Mutating a nanobody against a SUKH-4 family immunity protein

Our target is a SUKH-4 family immunity protein from Streptomyces, possibly a single domain of it. The site is a largely helical surface that mixes aromatic and acidic side chains, bordered by loops and strands.

Target sequence: MDSASGRNLIRFGIFGLGSSMYFDEASREVLYGRNPQDVELVNTSLSAFTQCVVRLGEIFPFYDEEADVDEWEAGAQGVEDVIREVDLDAYREGAYWYEFRWDVSMGDFRE

Starting nanobody: QVQLVESGGGSVQAGGSLRLSCAASGRTSSIKKMAWFRQAPGKERENVAVINTKAGKTYYAESVKGRFTISRDNAKNTVYLQMNSLKPEDTAVYYCAADTGVGGGFSRPETYDYWGQGTQVTVSS

Co-folded model of the target and the binder:
């Protein structure tokens, strides 16, 4: 249990170079970041996080290998639509899914 | 293996314009996105604008939307920041950054592998 930010954060996933997924016991939010003092919102609840992951898995791959830039943007919009439908409050500048959508629009999430 | 050199900074009156340049050299074909950040005295470094080097997709911080434009010259491996309608609040050291990785977002400085040394922009009222 990580409480360095004054919050009771439970780390439940490790990503890339030192990034982790956290669960805040008090707020019930899912967070992402390099350490408990420097986290950003992923979802407003674990249930919403799970639904986002499941729903995105249903539309993955977001585009095929032959996709052009317009298809990359369509895939990214599909991601945004899922997140906004499932957990509107989680989709905002500075939050995890907002920047994920931008990454999808760059064509790096092919089959 | 990427070097970034900023230029074009200086002093200007409020309402004026400046154009910053960031020349990339070295293994430039590996660059996925380039960005401008800025840091004012006593503040944390913040993202200003980002451009995807493949699709040309751009992002702007809310504080600069409609006033700043990021663009890229593919032939010269150079990224520009056209800054119009400058305000005293825009005074900062401006940094060019480049990322060769996949994913990780764009707004946090930690996602960028390469940085220039910065160029001072001063906007006087």
């Amino acid at each position: 249990m990580d409480s360095a930010s004054g919050r009771n954060l439970i780390r439940f996933g490790i990503f890339g170079l030192g990034s982790s997924m956290y669960f805040d016991e008090a707020s019930r939010e899912v967070l992402y970041g390099r350490n408990p003092q420097d986290v950003e919102l992923v979802n407003t609840s674990l249930s919403a996080f799970t639904q986002c992951v499941v729903r995105l898995g249903e539309i993955f791959p977001f585009y095929d290998e032959e996709a052009d830039v317009d298809e990359w943007e369509a895939g990214a919009q599909g991601v945004e639509d899922v997140i906004r439908e499932v957990d509107l409050d989680a989709y905002r500048e500075g939050a995890y899914w907002y920047e994920f959508r931008w990454d999808v629009s760059m064509g790096d999430f092919r089959e | 293996q990427v070097q970034l050199v900023e230029s074009g900074g200086g002093s200007v009156q409020a309402g004026g314009s400046l154009r910053l340049s960031c020349a990339a050299s070295g293994r430039t074909s590996s660059i996925k996105k380039m960005a401008w950040f800025r840091q004012a005295p006593g503040k944390e470094r913040e993202n200003v604008a980002v451009i995807n080097t493949k699709a040309g997709k751009t992002y702007y911080a809310e504080s600069v939307k409609g006033r700043f434009t990021i663009s890229r010259d593919n032939a010269k491996n150079t990224v520009y920041l056209q800054m119009n309608s400058l305000k005293p609040e825009d005074t900062a050291v401006y940094y060019c950054a480049a990322d060769t990785g996949v994913g990780g977002g764009f707004s946090r400085p930690e996602t960028y592998d390469y940085w220039g040394q910065g160029t001072q922009v001063t906007v006087s009222s």

Numbering runs sequentially along each chain, not by an antibody scheme. Every structure and effect here comes from computation, and none has been checked by experiment. At each step we mutate the nanobody and compare it with the template, the best design so far.

1. We begin with Y59F/F106D. In CDR2, Y59 rests against target Y98; in CDR3, F106 lies against target Y98, E99 and W102, and its backbone hydrogen-bonds to E99. This variant is predicted to bind far less tightly than the template, and no reliable pose emerges. An aspartate beside target E99 plausibly brings repulsion, though the mutations come as a pair.

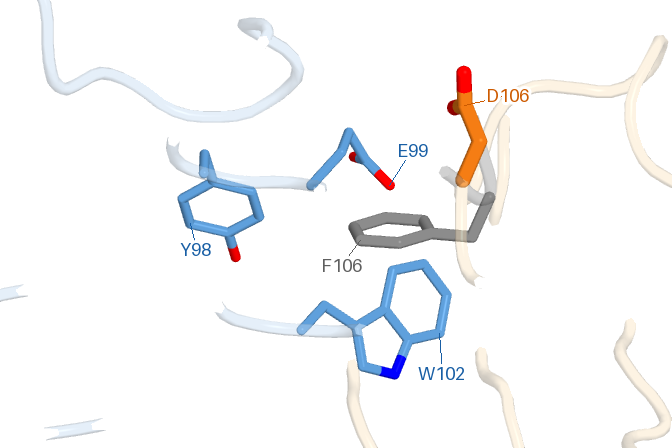
F106D beside target Y98, E99 and W102, with the old side chain gray, the new one orange and target residues blue. Here and below, any dashes link polar atoms that lie close in one sampled model; only those that persist from model to model count as bonds in the text.

2. Next is V102I, at a CDR3 valine touching target D108. It leaves the binder neither more nor less potent in the model. Isoleucine only grazes D108, so its extra carbon seems to add little. We keep the template.

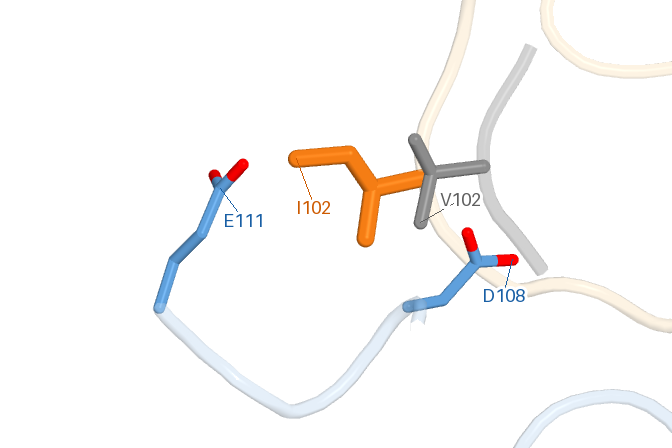
V102I with target D108 and E111.

3. Now Y59F alone removes the hydroxyl from the ring touching target Y98. Predicted binding is essentially unchanged, and the template stays. Phenylalanine reaches target Y98 and E93, so the ring appears sufficient in this pose. That points to F106D as the problem in step 1.

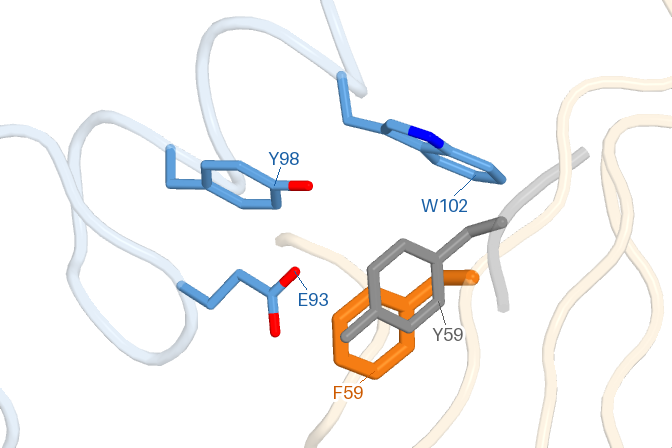
Y59F with target E93, Y98 and W102.

4. V102I/F106V alters the valine beside target D108 and the phenylalanine against target Y98, E99 and W102. Next to the template, the variant is predicted to bind far better, and it becomes our new template. The pose shifts. I102 touches target D108, while V106 keeps the W102 contact and the backbone bond to E99. In CDR2, V50 moves from target W102 to M106, N52 hydrogen-bonds to that methionine's backbone, and K57 trades target W102 for V69. Since V102I alone did little, the smaller residue at 106 probably allows this reseating.

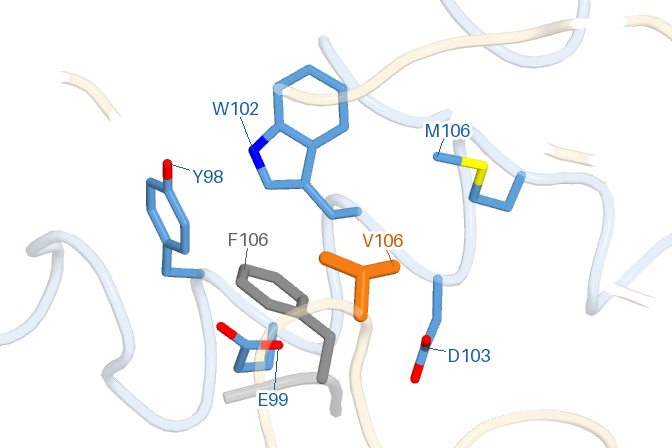
F106V with target Y98, E99, W102, D103 and M106.

5. G105S adds a side chain to a CDR3 glycine whose backbone hydrogen-bonds to target D103. Our calculations indicate that it strongly disfavors complex formation, with no dependable pose. The loop may need glycine's flexibility, or simply lack room here.

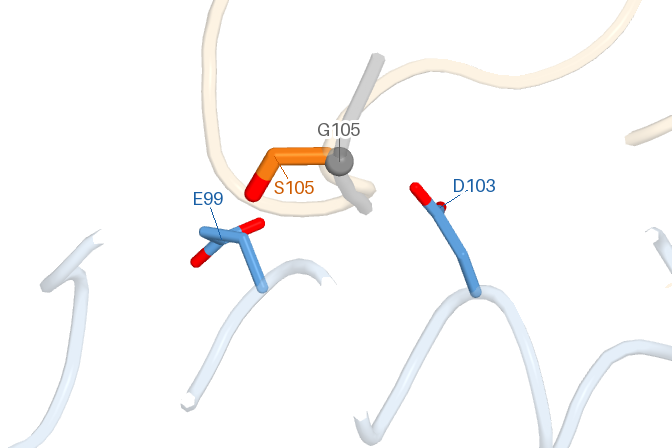
G105S, laid onto the template's pose, with target E99 and D103.

6. We turn to I102H/R108Y. I102 touches target D108, while R108, also in CDR3, forms a salt bridge with target E40, hydrogen-bonds to the G94 backbone and leans on E99. Predicted affinity declines sharply, and the model cannot place the binder confidently. Losing a positive charge among acids is a plausible cause, but the histidine could also contribute.

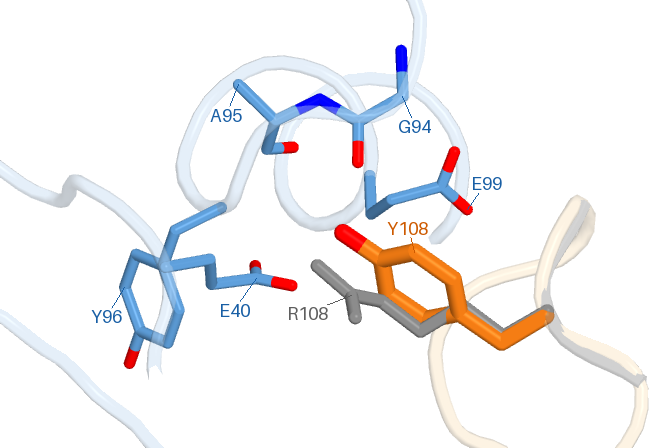
R108Y, laid onto the template's pose, with target E40, G94, A95, Y96 and E99.

7. P109L replaces a CDR3 proline that has no lasting target contact. The variant is expected to bind about as tightly as the template, which we retain. Leucine finds no steady partner either, and the contact between binder I102 and target D108 drops away at no apparent cost.

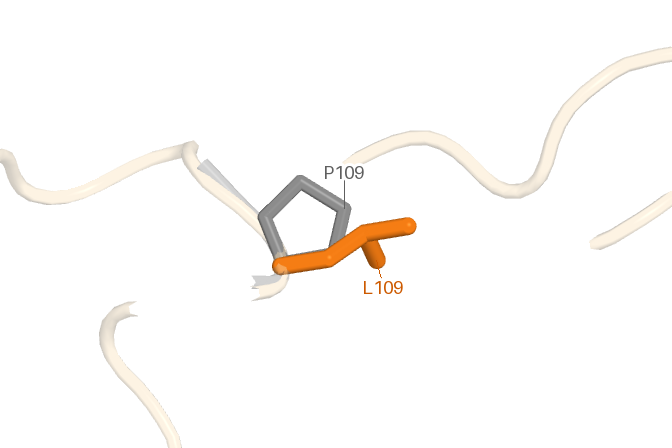
P109L, with no target residue close enough to draw.

8. K33S shortens a CDR1 lysine that just brushes target D108. This renders the binder far less potent in the prediction, and no trustworthy pose remains. So light a contact hardly explains that; perhaps the lysine's charge complements the acidic surface, or its length supports the binder's loops.

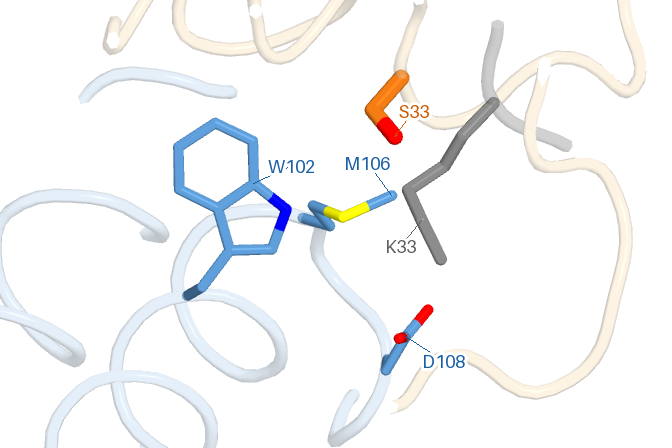
K33S with target W102, M106 and D108.

9. K57R changes the CDR2 lysine that lies along target V69, S105 and M106 and forms a salt bridge with E73. In terms of modelled binding, the variant is about the same, so the template stands. Arginine keeps the bridge and hydrogen-bonds to target S105, but also approaches the positive target R101. These effects may cancel.

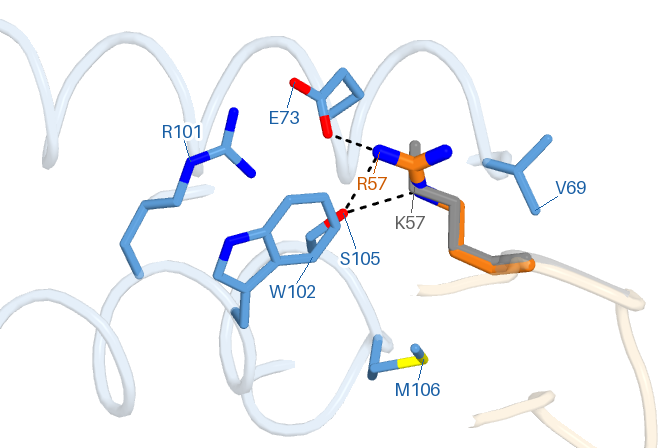
K57R with target V69, E73, R101, W102, S105 and M106.

10. V106W puts a large ring in place of the valine that touches target W102 and bonds through its backbone to E99. Against the template, it is predicted to bind worse. Tryptophan contacts both residues, and binder K33 gains a salt bridge with target D103, but the pose shifts. The contacts of V50 with target M106 and K57 with target V69 disappear, as does the N52 hydrogen bond. Bulk here seems to undo the seating gained in step 4.

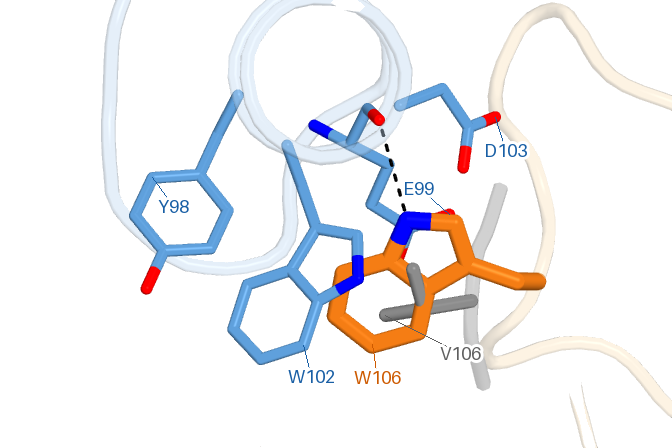
V106W with target Y98, E99, W102 and D103, the old binder laid onto the new pose.

11. G103L changes a CDR3 glycine whose backbone hydrogen-bonds to target D108. The calculations suggest that complex formation is heavily disfavored, and they settle on no convincing pose. Leucine probably crowds the target or distorts a loop that binds through its main chain.

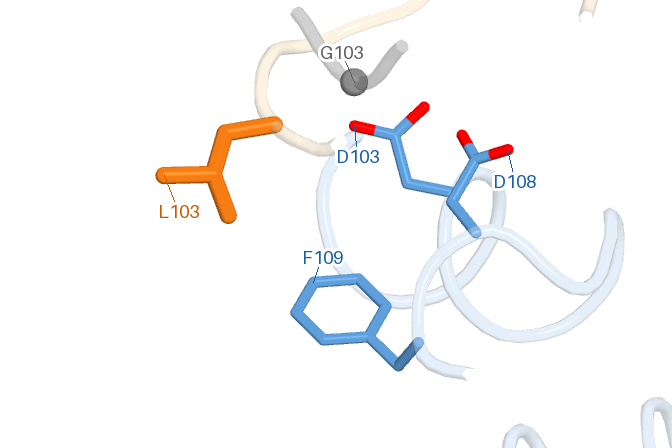
G103L with target D103, D108 and F109.

12. K57A trims the lysine that contacts target V69, S105 and M106 and pairs with E73. Computed affinity improves, and this becomes the template. The salt bridge is gone, and alanine sits against target V69 and W72. A small nonpolar group apparently suits this hydrophobic patch better than either long, charged side chain.

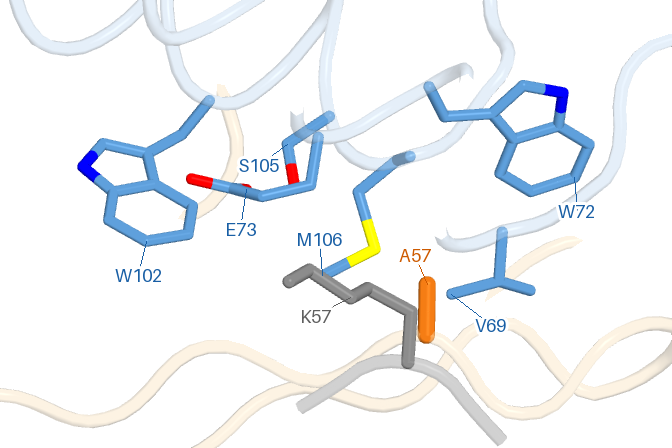
K57A with target V69, W72, E73, W102, S105 and M106.

13. V106Y replaces the valine that meets target W102 and E99. The variant is predicted to bind much less tightly than the template, and its placement is uncertain. With phenylalanine and tryptophan also trailing valine, the likely lesson is that aromatic rings are too large here.

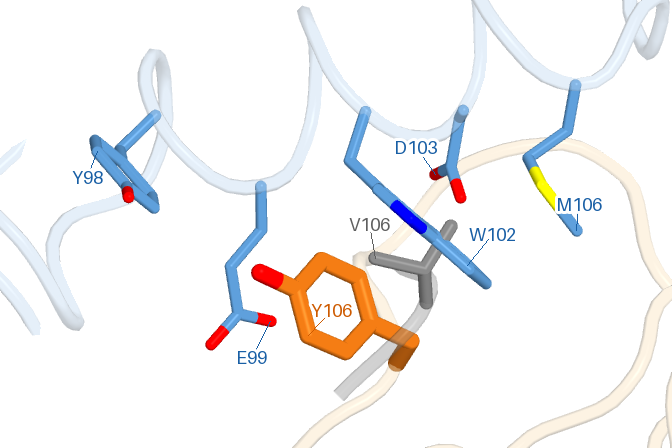
V106Y with target Y98, E99, W102, D103 and M106.

14. I102V restores the original valine beside target D108. The binder's predicted potency stays about level, and we keep isoleucine. Valine makes the same contact, which supports crediting F106V for the gain in step 4.

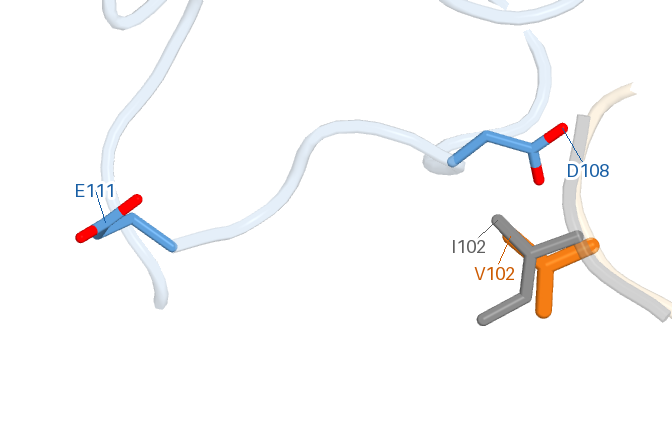
I102V with target D108 and E111.

15. D99Q neutralizes a CDR3 aspartate with no steady target contact. Predicted binding is improved, and we adopt this as the template. Glutamine has no steady partner either, so contacts do not explain the gain. Removing a negative charge near an acidic target may help, as might a change in loop shape.

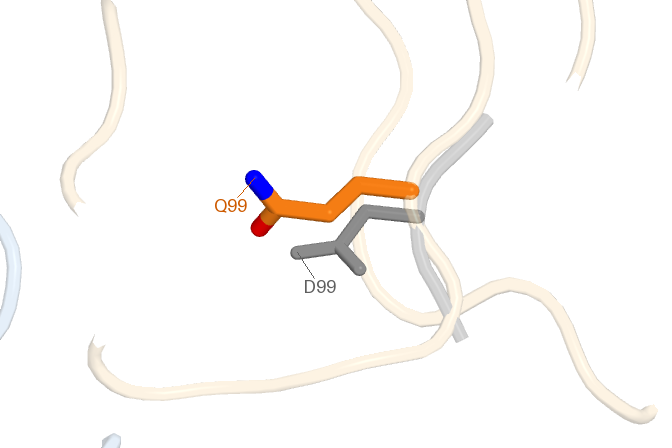
D99Q, with no target residue near enough to draw.

16. Consider Y59F/G105N. Y59 now hydrogen-bonds to target Y98 and rests against Y98 and W102, while the G105 backbone bonds to target D103. Compared with the template, the variant is expected to bind far worse, and no credible pose appears. Step 5 makes the glycine replacement the main suspect. Still, Y59F was neutral only in an earlier pose, and its lost hydroxyl could matter now.

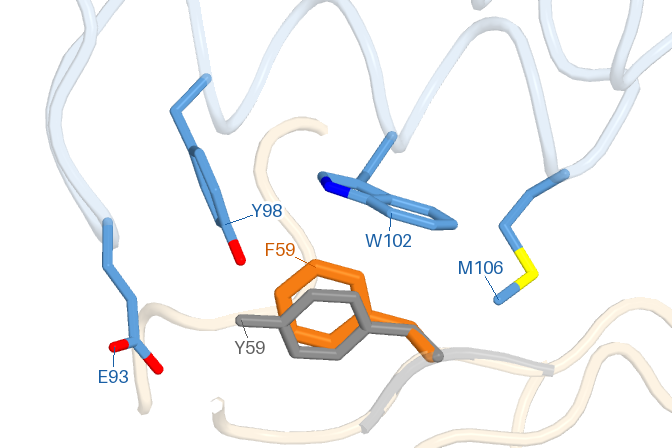
Y59F, laid onto the template's pose, with target E93, Y98, W102 and M106.

17. In K33R/G105N, the lysine being replaced now touches target M106 and forms a salt bridge with D108; the glycine bonds to target D103. Our calculations find complex formation strongly disfavored, again without a reliable pose. Every variant lacking G105 has fared this way, so we cannot judge K33R separately.

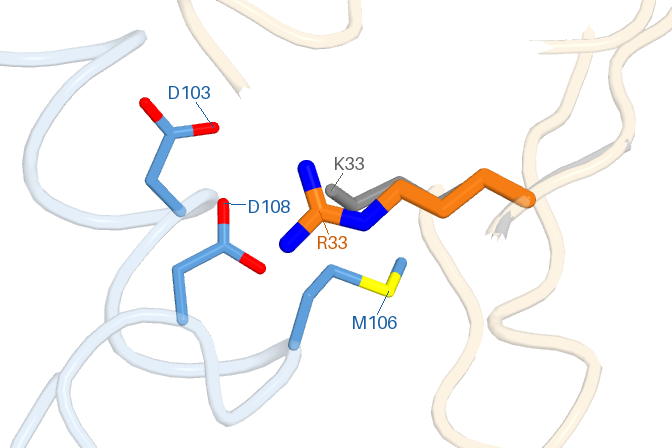
K33R, laid onto the template's pose, with target D103, M106 and D108.

The best design is the template from step 15, carrying K57A/D99Q/V102I/F106V. It has a confidently modelled interface and is predicted to bind far better than the start.

Final nanobody: QVQLVESGGGSVQAGGSLRLSCAASGRTSSIKKMAWFRQAPGKERENVAVINTKAGATYYAESVKGRFTISRDNAKNTVYLQMNSLKPEDTAVYYCAAQTGIGGGVSRPETYDYWGQGTQVTVSS

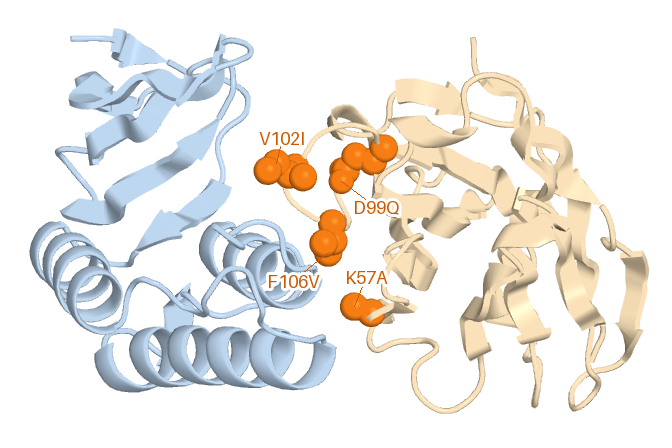
The final complex, with the target pale blue, the binder pale orange and side chains that differ from the start as orange spheres.

So what does this target want? The predictions favor a CDR3 that binds largely through its backbone, with glycines at 103 and 105 facing target D108 and D103, and V106 and S107 bonding to target E99. Position 106 does best with compact, nonpolar valine against target W102; aromatic rings, and probably aspartate, are best avoided.

In CDR2, the predictions favor alanine at 57 against target V69 and W72, even at the price of a salt bridge. V50 and N52 hold target M106, and Y59 meets target Y98 and W102, though V50 and N52 were never varied. Positive side chains look worth keeping at binder K33 and R108, opposite target D108 and E40, and neutral glutamine is preferred to aspartate at binder position 99. Binder position 102 accepts valine or isoleucine, and 109 proline or leucine. Above all, the models argue against shortening K33 or adding bulk at binder positions 103, 105 and 106.